# Nanobody variants against the ribonuclease P protein component

The target is the protein component of ribonuclease P from Deinococcaceae.

Target sequence: MTDRHQPSSPSRTRKRSAGLASLTGEREFRQVRKGKTVRTPYFTVRAVHYRPKHREPYRPMTIVGIVVSKKTLKSAVDRNRVRRRVREALRLLELPPCRAMVLPNPAVLSVDFAELQAQLKRAFDKAAP

Starting nanobody sequence: AVQLQASGGGFVQPGGSLRLSCAASGFTGSILFMGWFRQAPGKEREFVSYIDVDDGTTYYEDSVKGRFTISRDNSKNTVYLQMNSLRAEDTATYYCAAIVDDDDDYGQRIYWGQGTQVTVSS

In silico complex, binder last:
Amino acid sequence: MTDRHQPSSPSRTRKRSAGLASLTGEREFRQVRKGKTVRTPYFTVRAVHYRPKHREPYRPMTIVGIVVSKKTLKSAVDRNRVRRRVREALRLLELPPCRAMVLPNPAVLSVDFAELQAQLKRAFDKAAP
Amino acid sequence: AVQLQASGGGFVQPGGSLRLSCAASGFTGSILFMGWFRQAPGKEREFVSYIDVDDGTTYYEDSVKGRFTISRDNSKNTVYLQMNSLRAEDTATYYCAAIVDDDDDYGQRIYWGQGTQVTVSS
Repeated sequence: MTDRHQPSSPSRTRKRSAGLASLTGEREFRQVRKGKTVRTPYFTVRAVHYRPKHREPYRPMTIVGIVVSKKTLKSAVDRNRVRRRVREALRLLELPPCRAMVLPNPAVLSVDFAELQAQLKRAFDKAAP
Repeated sequence: AVQLQASGGGFVQPGGSLRLSCAASGFTGSILFMGWFRQAPGKEREFVSYIDVDDGTTYYEDSVKGRFTISRDNSKNTVYLQMNSLRAEDTATYYCAAIVDDDDDYGQRIYWGQGTQVTVSS
């Protein structure tokens, strides 16, 4: 009857989510492009399972590529602003293990930062297997 | 040629109502979302509302929730924004937007219509 009643819910709010790494390599982009897709007016997320190749993972990872093309935003300054904004929003989130792409659009520049974070969290939770 | 034709703006007193409409034509890709953004003088364009054209899910910026309603025509690429209980701070140029799946797999592309002015003043 001692202290058995506490789920360690993230009530501490301290960031302990696994490392956020960048998606690289043309092959991995191709695999992620075919993953589960979640669309919002600010961005699209595509995600697949995080799977280590040849040994069991000892550390879950969220591996994300942020894809902003000239067709989406013609200004290089704006493309960099979008990438930075999305990257900063992701770094503060607890995300599920996955390999993912985020494909943002110009609405990301006008949306409130807290709203952007909430939408990213929700989208990753839905897209991750 | 891709076009978004917005209409319905005007001058109205606080507490009044307006209904905006936007018709999309010329799109060869799939439209994913349609919606409205607004830009007040000296401010950046900001999100107001959108609707998922496939399943009808709607989204609203917090300050317009309960006052604005977005809807769509069943058979066409037309959306409406019913704006009730208008306030002075709703004064802006309202832009229709269509968010289209880019066929090259790089992302969504957004198209903008010309704005329609909404002025709320006594």

All structures and effects on binding described here are computed rather than measured, and may be mistaken.

Variant 1. The starting design serves as the first parent sequence. Y106S replaces the binder's Tyr106, a CDR3 residue that rests against target Val67 and Ser69. Predicted affinity falls, and the parent sequence is kept. The variant cannot be placed reliably on the target, but a plausible reason is that serine gives up the ring's contacts and offers nothing in return.

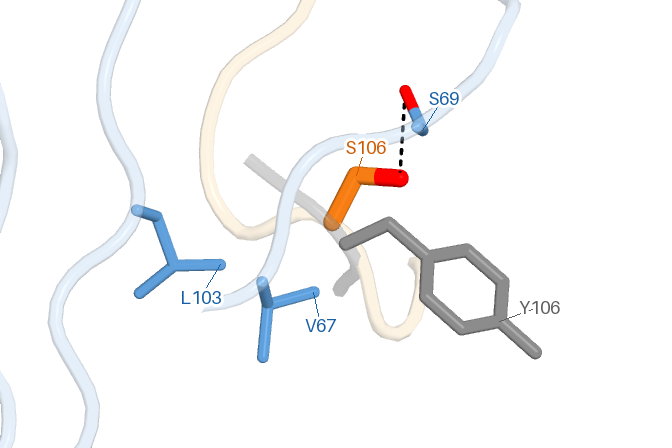
Y106S beside target Val67, Ser69 and Leu103, with the old side chain in gray, the new one in orange and target residues in blue. These views use one predicted model apiece and draw its polar contacts as dashes; the text counts only contacts that most of the models share.

Variant 2. Y106N exchanges the same tyrosine, with its contacts to target Val67 and Ser69, for a polar amide. Predicted affinity is about the same, and the replacement is not adopted. Asn106 only grazes target Arg33, Val67, Met101 and Leu103, while binder Asp105 gains a contact with target Lys71. These small gains may offset the loss of the ring, which appears to be dispensable here.

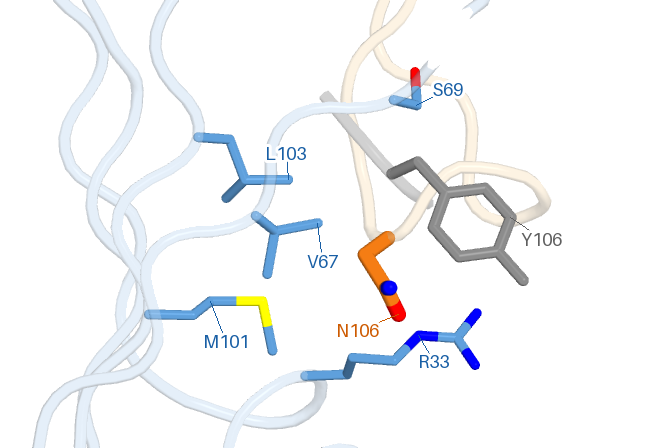
Y106N with target Arg33, Val67, Ser69, Met101 and Leu103.

Variant 3. Y106G removes altogether the side chain that lies against target Val67 and Ser69. Predicted binding is stronger, and this variant becomes the parent sequence. The backbone of Gly106 forms a hydrogen bond with target Arg46. Elsewhere in the binder, Asp105 gains a backbone hydrogen bond to target Arg33, Tyr59 meets target Tyr42 and Ile110 meets target Asn105, while Arg109 loses its contact with target Lys71. Small size alone does not explain the gain, given the result with serine. More likely, the unusual backbone freedom of glycine lets CDR3 settle against the target's arginines.

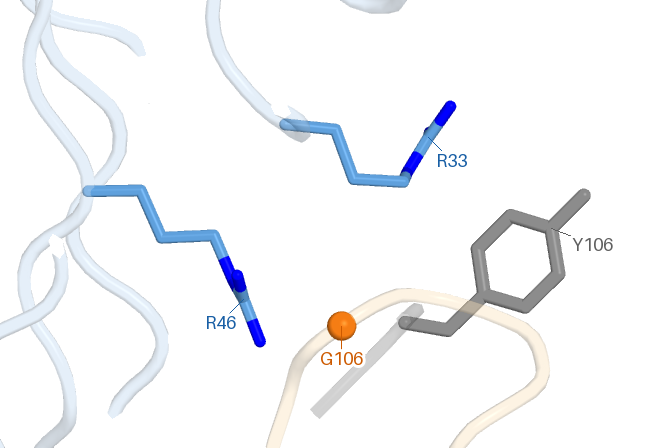
Y106G with target Arg33 and Arg46, the earlier binder superimposed on the variant's pose.

Variant 4. I99Q puts glutamine in place of CDR3 Ile99, which sits against Pro41 in a target loop. Predicted affinity falls sharply, so isoleucine stays. No dependable model of the complex emerges. A proline ring offers a nonpolar surface, which probably suits a compact hydrocarbon side chain much better than a flexible amide that needs hydrogen-bonding partners.

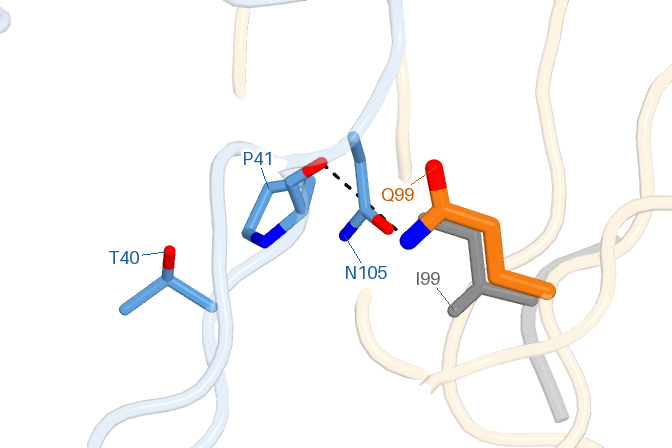
I99Q with target Thr40, Pro41 and Asn105.

Variant 5. G107D adds an acidic side chain at CDR3 Gly107, which makes only glancing contact with target Leu103. The replacement is expected to reduce affinity and is dropped. The variant's position on the target is uncertain. Aspartate may bring a charge too close to the nonpolar leucine, or it may restrict a loop shape that glycine allows.

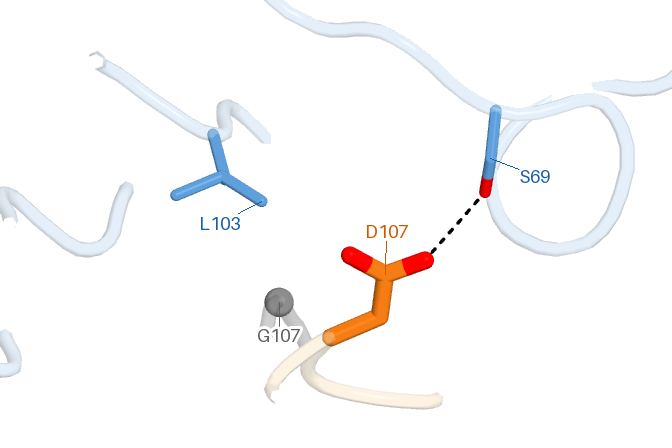
G107D with target Ser69 and Leu103.

Variant 6. D105Y replaces CDR3 Asp105, which has a backbone hydrogen bond to target Arg33, with an uncharged aromatic residue. Predicted affinity rises, and the parent sequence now carries D105Y + Y106G. Tyr105 lightly brushes target Arg33 and Leu103, and binder Asp104 loses its salt bridge with target Lys71. These contacts do not account for the gain. One possibility is that a neutral residue is easier than a carboxylate to accommodate near the nonpolar target Leu103.

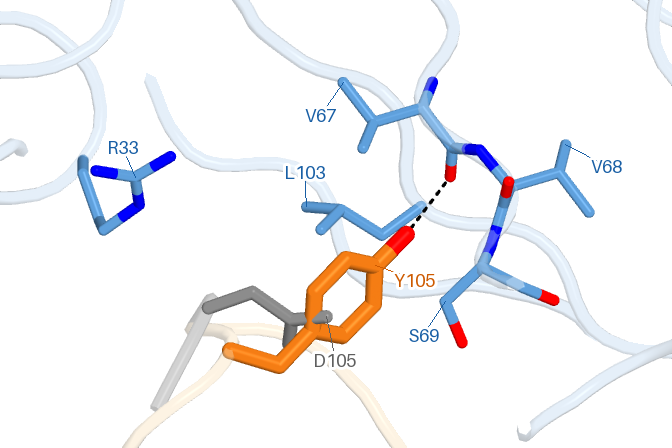
D105Y with target Arg33, Val67, Val68, Ser69 and Leu103.

Variant 7. In CDR1, F33N substitutes asparagine for Phe33, whose ring lies over target Thr40 and Pro41. Predicted binding is much weaker, and the parent sequence is unchanged. The modelled complex is too uncertain to show new contacts. Asparagine is shorter and far more polar, so it probably cannot cover this patch as the broad phenyl ring does.

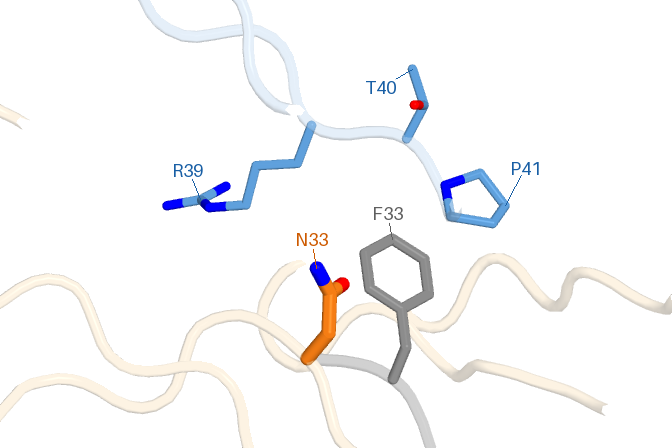
F33N with target Arg39, Thr40 and Pro41.

Variant 8. Y50R places arginine at CDR2 Tyr50, another residue in contact with target Pro41. Predicted affinity is far lower, and tyrosine is retained. The variant has no well-defined binding position. Aromatic rings pair well with proline, and that pairing is presumably lost. An added positive charge may also be unwelcome on a target so rich in arginine and lysine.

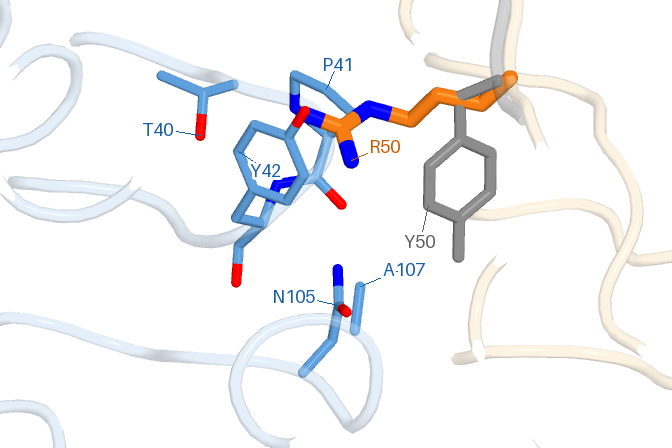
Y50R superimposed on the parent's pose, with target Thr40, Pro41, Tyr42, Asn105 and Ala107.

Variant 9. Y59V shortens CDR2 Tyr59, which leans on target Pro41 and Tyr42, to a small branched side chain. This is expected to reduce affinity greatly, and it is not carried forward. The prediction gives no trustworthy arrangement of the two proteins. Valine is nonpolar, but it likely lacks the reach and flat face needed to meet both target rings.

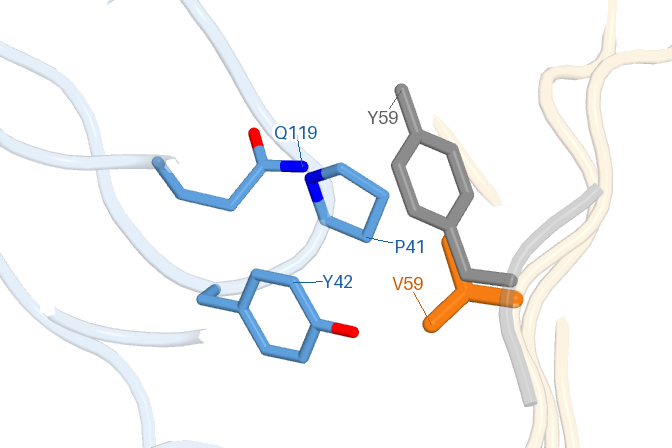
Y59V with target Pro41, Tyr42 and Gln119.

Variant 10. F33M trades the binder's Phe33 ring, which covers target Thr40 and Pro41, for a flexible nonpolar chain of similar bulk. Predicted affinity falls steeply, and Phe33 stays. New contacts cannot be assigned with confidence. Since both methionine and asparagine fare poorly, the position seems to need the rigid, flat shape of an aromatic ring, beyond simple hydrophobicity.

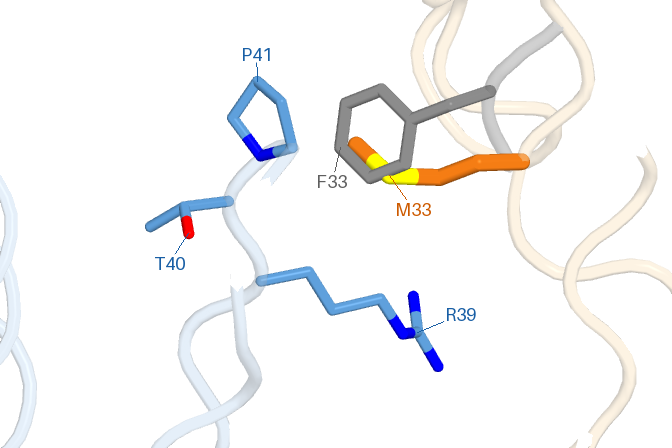
F33M with target Arg39, Thr40 and Pro41.

Variant 11. G106A adds a methyl group to binder Gly106, whose backbone is hydrogen-bonded to target Arg46. Predicted binding is weaker, so glycine remains. Ala106 lacks that bond and makes only faint contact with target Arg33 and Leu103, although binder Gln108 gains packing against target Thr44. None of tyrosine, serine, asparagine or alanine is seen to make the Arg46 bond, which supports the idea that it depends on a backbone geometry most accessible to glycine.

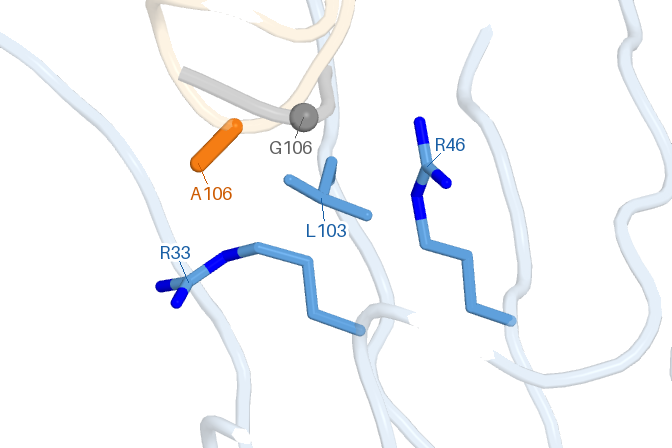
G106A with target Arg33, Arg46 and Leu103.

Variant 12. G29R introduces a long, positively charged side chain at CDR1 Gly29, which has no consistent contact with the target. Predicted affinity is much higher, and the parent sequence becomes G29R + D105Y + Y106G. Arg29 has no lasting target contact either. Binder Tyr105 gains a hydrogen bond to target Thr72, while binder Leu32 loses its contact with target Arg39, and binder Gln108 loses both its contact with target Phe43 and its hydrogen bond to target Thr44. The contacts leave so large a gain unexplained. An indirect effect on the shape of CDR1 or the neighboring CDR3 is possible.

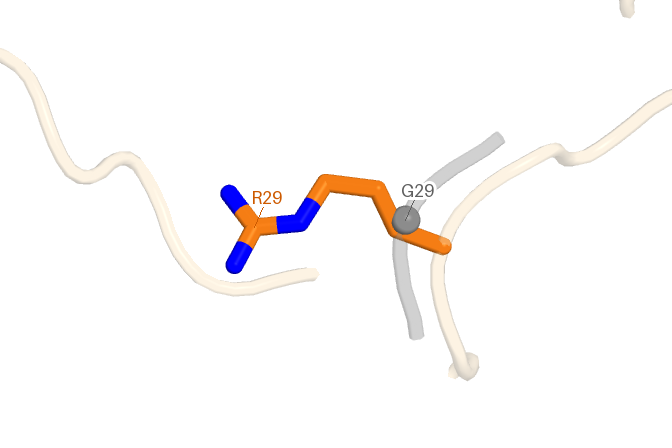
G29R, with no target residue near enough to be drawn.

Variant 13. Y59F removes only the hydroxyl from binder Tyr59, which contacts target Pro41 and Tyr42. Predicted affinity is essentially unchanged, and the parent sequence keeps tyrosine. Phe59 rests against the same target residues. Taken with the valine result, this suggests that the ring does the work and the hydroxyl adds little.

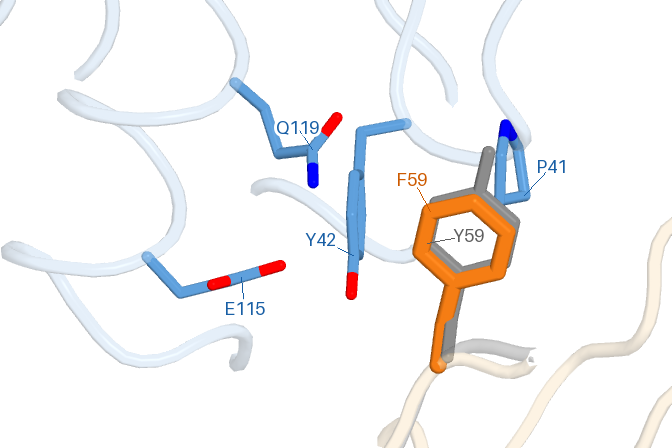
Y59F with target Pro41, Tyr42, Glu115 and Gln119.

Variant 14. D101Y replaces CDR3 Asp101, which lies against target Arg39 and forms a salt bridge with it. Predicted binding is far weaker, and aspartate is kept. Tyr101 still touches Arg39 and forms a hydrogen bond with target Arg46, but the charge pairing is gone. Binder Asp103 gains a salt bridge with Arg46, binder Tyr105 shifts from target Val67 and Ser69 to Lys71, and binder Phe37 loses contact with target Pro106. The likely cost is the Arg39 salt bridge together with the disturbed packing, which the new polar contacts apparently cannot repay.

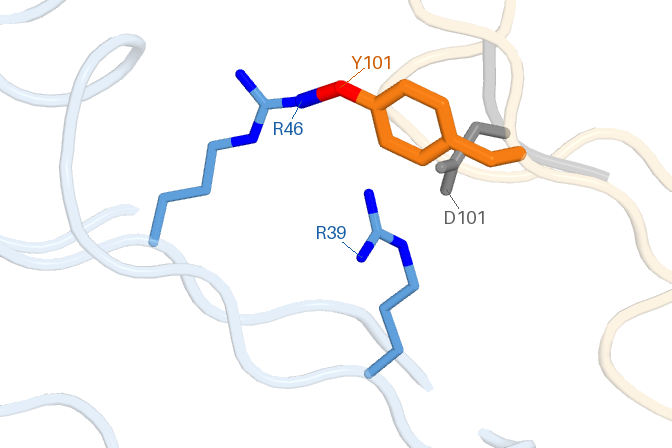
D101Y with target Arg39 and Arg46.

Variant 15. Y59I sets isoleucine where the binder's Tyr59 ring meets target Pro41 and Tyr42. Predicted affinity falls by a large margin, leaving the parent sequence as it is. No reliable binding geometry is found. Isoleucine is larger than valine yet also fares poorly, whereas phenylalanine is tolerated, so the site appears to favor an aromatic face over branched aliphatic bulk.

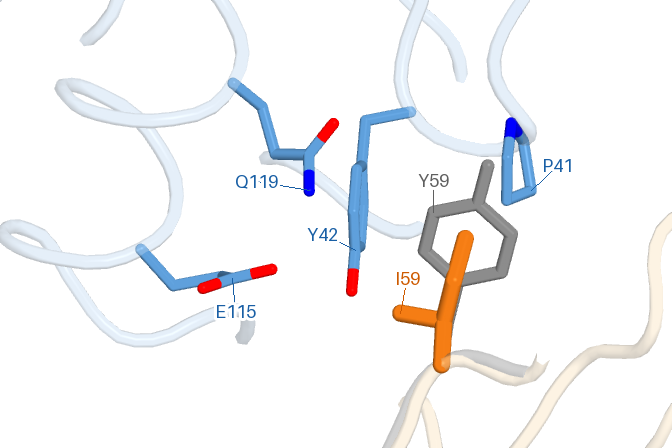
Y59I superimposed on the parent's pose, with target Pro41, Tyr42, Glu115 and Gln119.

Variant 16. R109Y exchanges CDR3 Arg109, which has no persistent target contact in the parent sequence, for tyrosine. Predicted affinity stays roughly level, and the replacement is not taken up. Tyr109 lies against target Lys71, binder Asp102 gains a salt bridge with that lysine, and binder Gln108 gains a backbone hydrogen bond to target Thr72. The added contacts bring no evident benefit, perhaps because these polar groups are about as well satisfied by water.

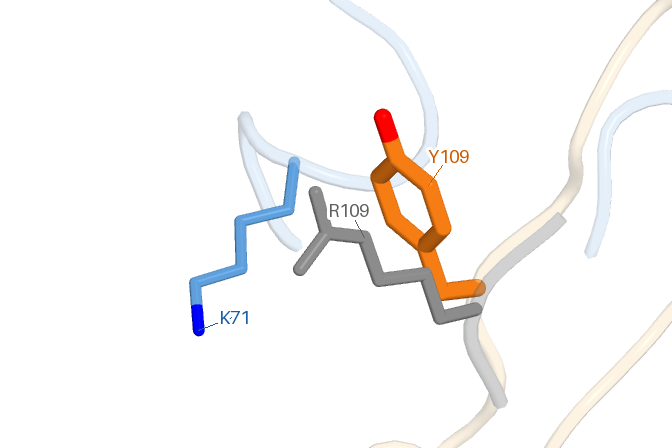
R109Y with target Lys71.

Variant 17. Y105T replaces binder Tyr105, which in the current parent sequence contacts target Val67, Ser69 and Leu103 and forms a hydrogen bond with Thr72. Predicted binding is about as strong as before, and tyrosine stays. Thr105 only skims target Arg33, Ser69 and Leu103, and a close approach of like charges between binder Glu44 and target Asp78 disappears. That relief may balance the lost contacts. Alternatively, the earlier gain from D105Y may owe more to removing aspartate than to adding a ring.

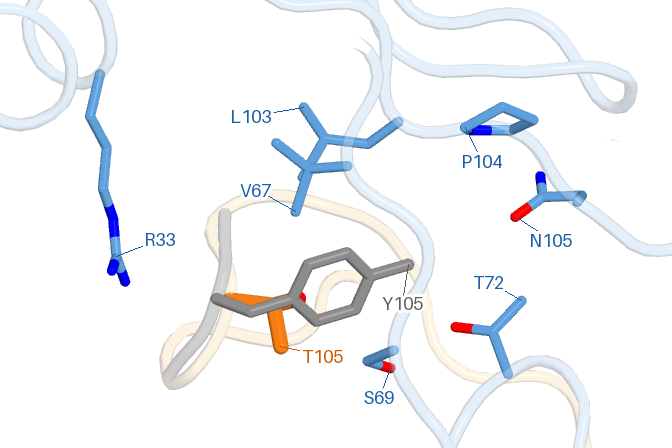
Y105T with nearby target residues, including Arg33, Val67, Ser69, Thr72 and Leu103.

The best design overall is variant 12, which carries G29R + D105Y + Y106G. Its predicted affinity is much higher than that of the starting design, and its interface is modelled with confidence.

Final nanobody sequence: AVQLQASGGGFVQPGGSLRLSCAASGFTRSILFMGWFRQAPGKEREFVSYIDVDDGTTYYEDSVKGRFTISRDNSKNTVYLQMNSLRAEDTATYYCAAIVDDDDYGGQRIYWGQGTQVTVSS

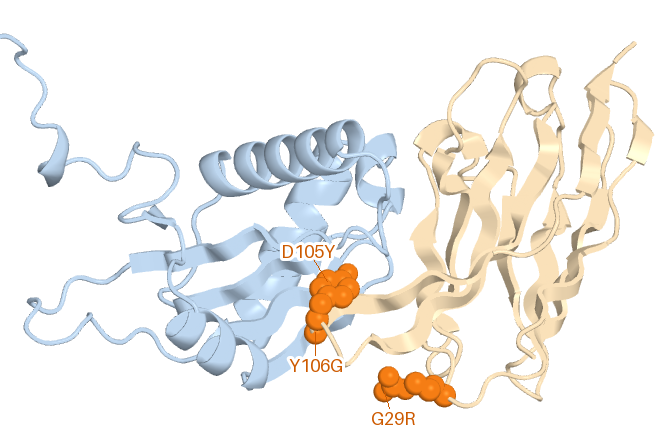
The whole final complex, with the target in pale blue, the binder in pale orange and the side chains that differ from the start as orange spheres.

The predictions favor a binder that surrounds the target's Pro41 and Tyr42 loop with well-fitted, largely nonpolar side chains: phenylalanine at binder position 33, tyrosine at 50, tyrosine or phenylalanine at 59, and isoleucine at 99. Next to this cluster they favor aspartate at 101, paired with target Arg39. The binder's framework extends the modelled interface, with Phe37 against target Pro106 and Ala107, Phe47 against target Tyr42 and Ala107, and Glu44 paired with target Arg81. CDR3 Gln108 and Ile110 also meet target Asn105, although no variant tests these or the framework positions.

Elsewhere in CDR3, the predictions favor glycine at 106, whose backbone reaches target Arg46, and a neutral residue such as tyrosine or threonine at 105. Position 109 accepts arginine or tyrosine. In CDR1, arginine at 29 is strongly preferred to glycine, for reasons the contacts do not reveal. The changes to avoid, as predicted, are removing the aromatic rings around target Pro41, placing a polar residue at binder position 99, giving up the salt bridge at 101, and adding a side chain at 106 or an acidic one at 107.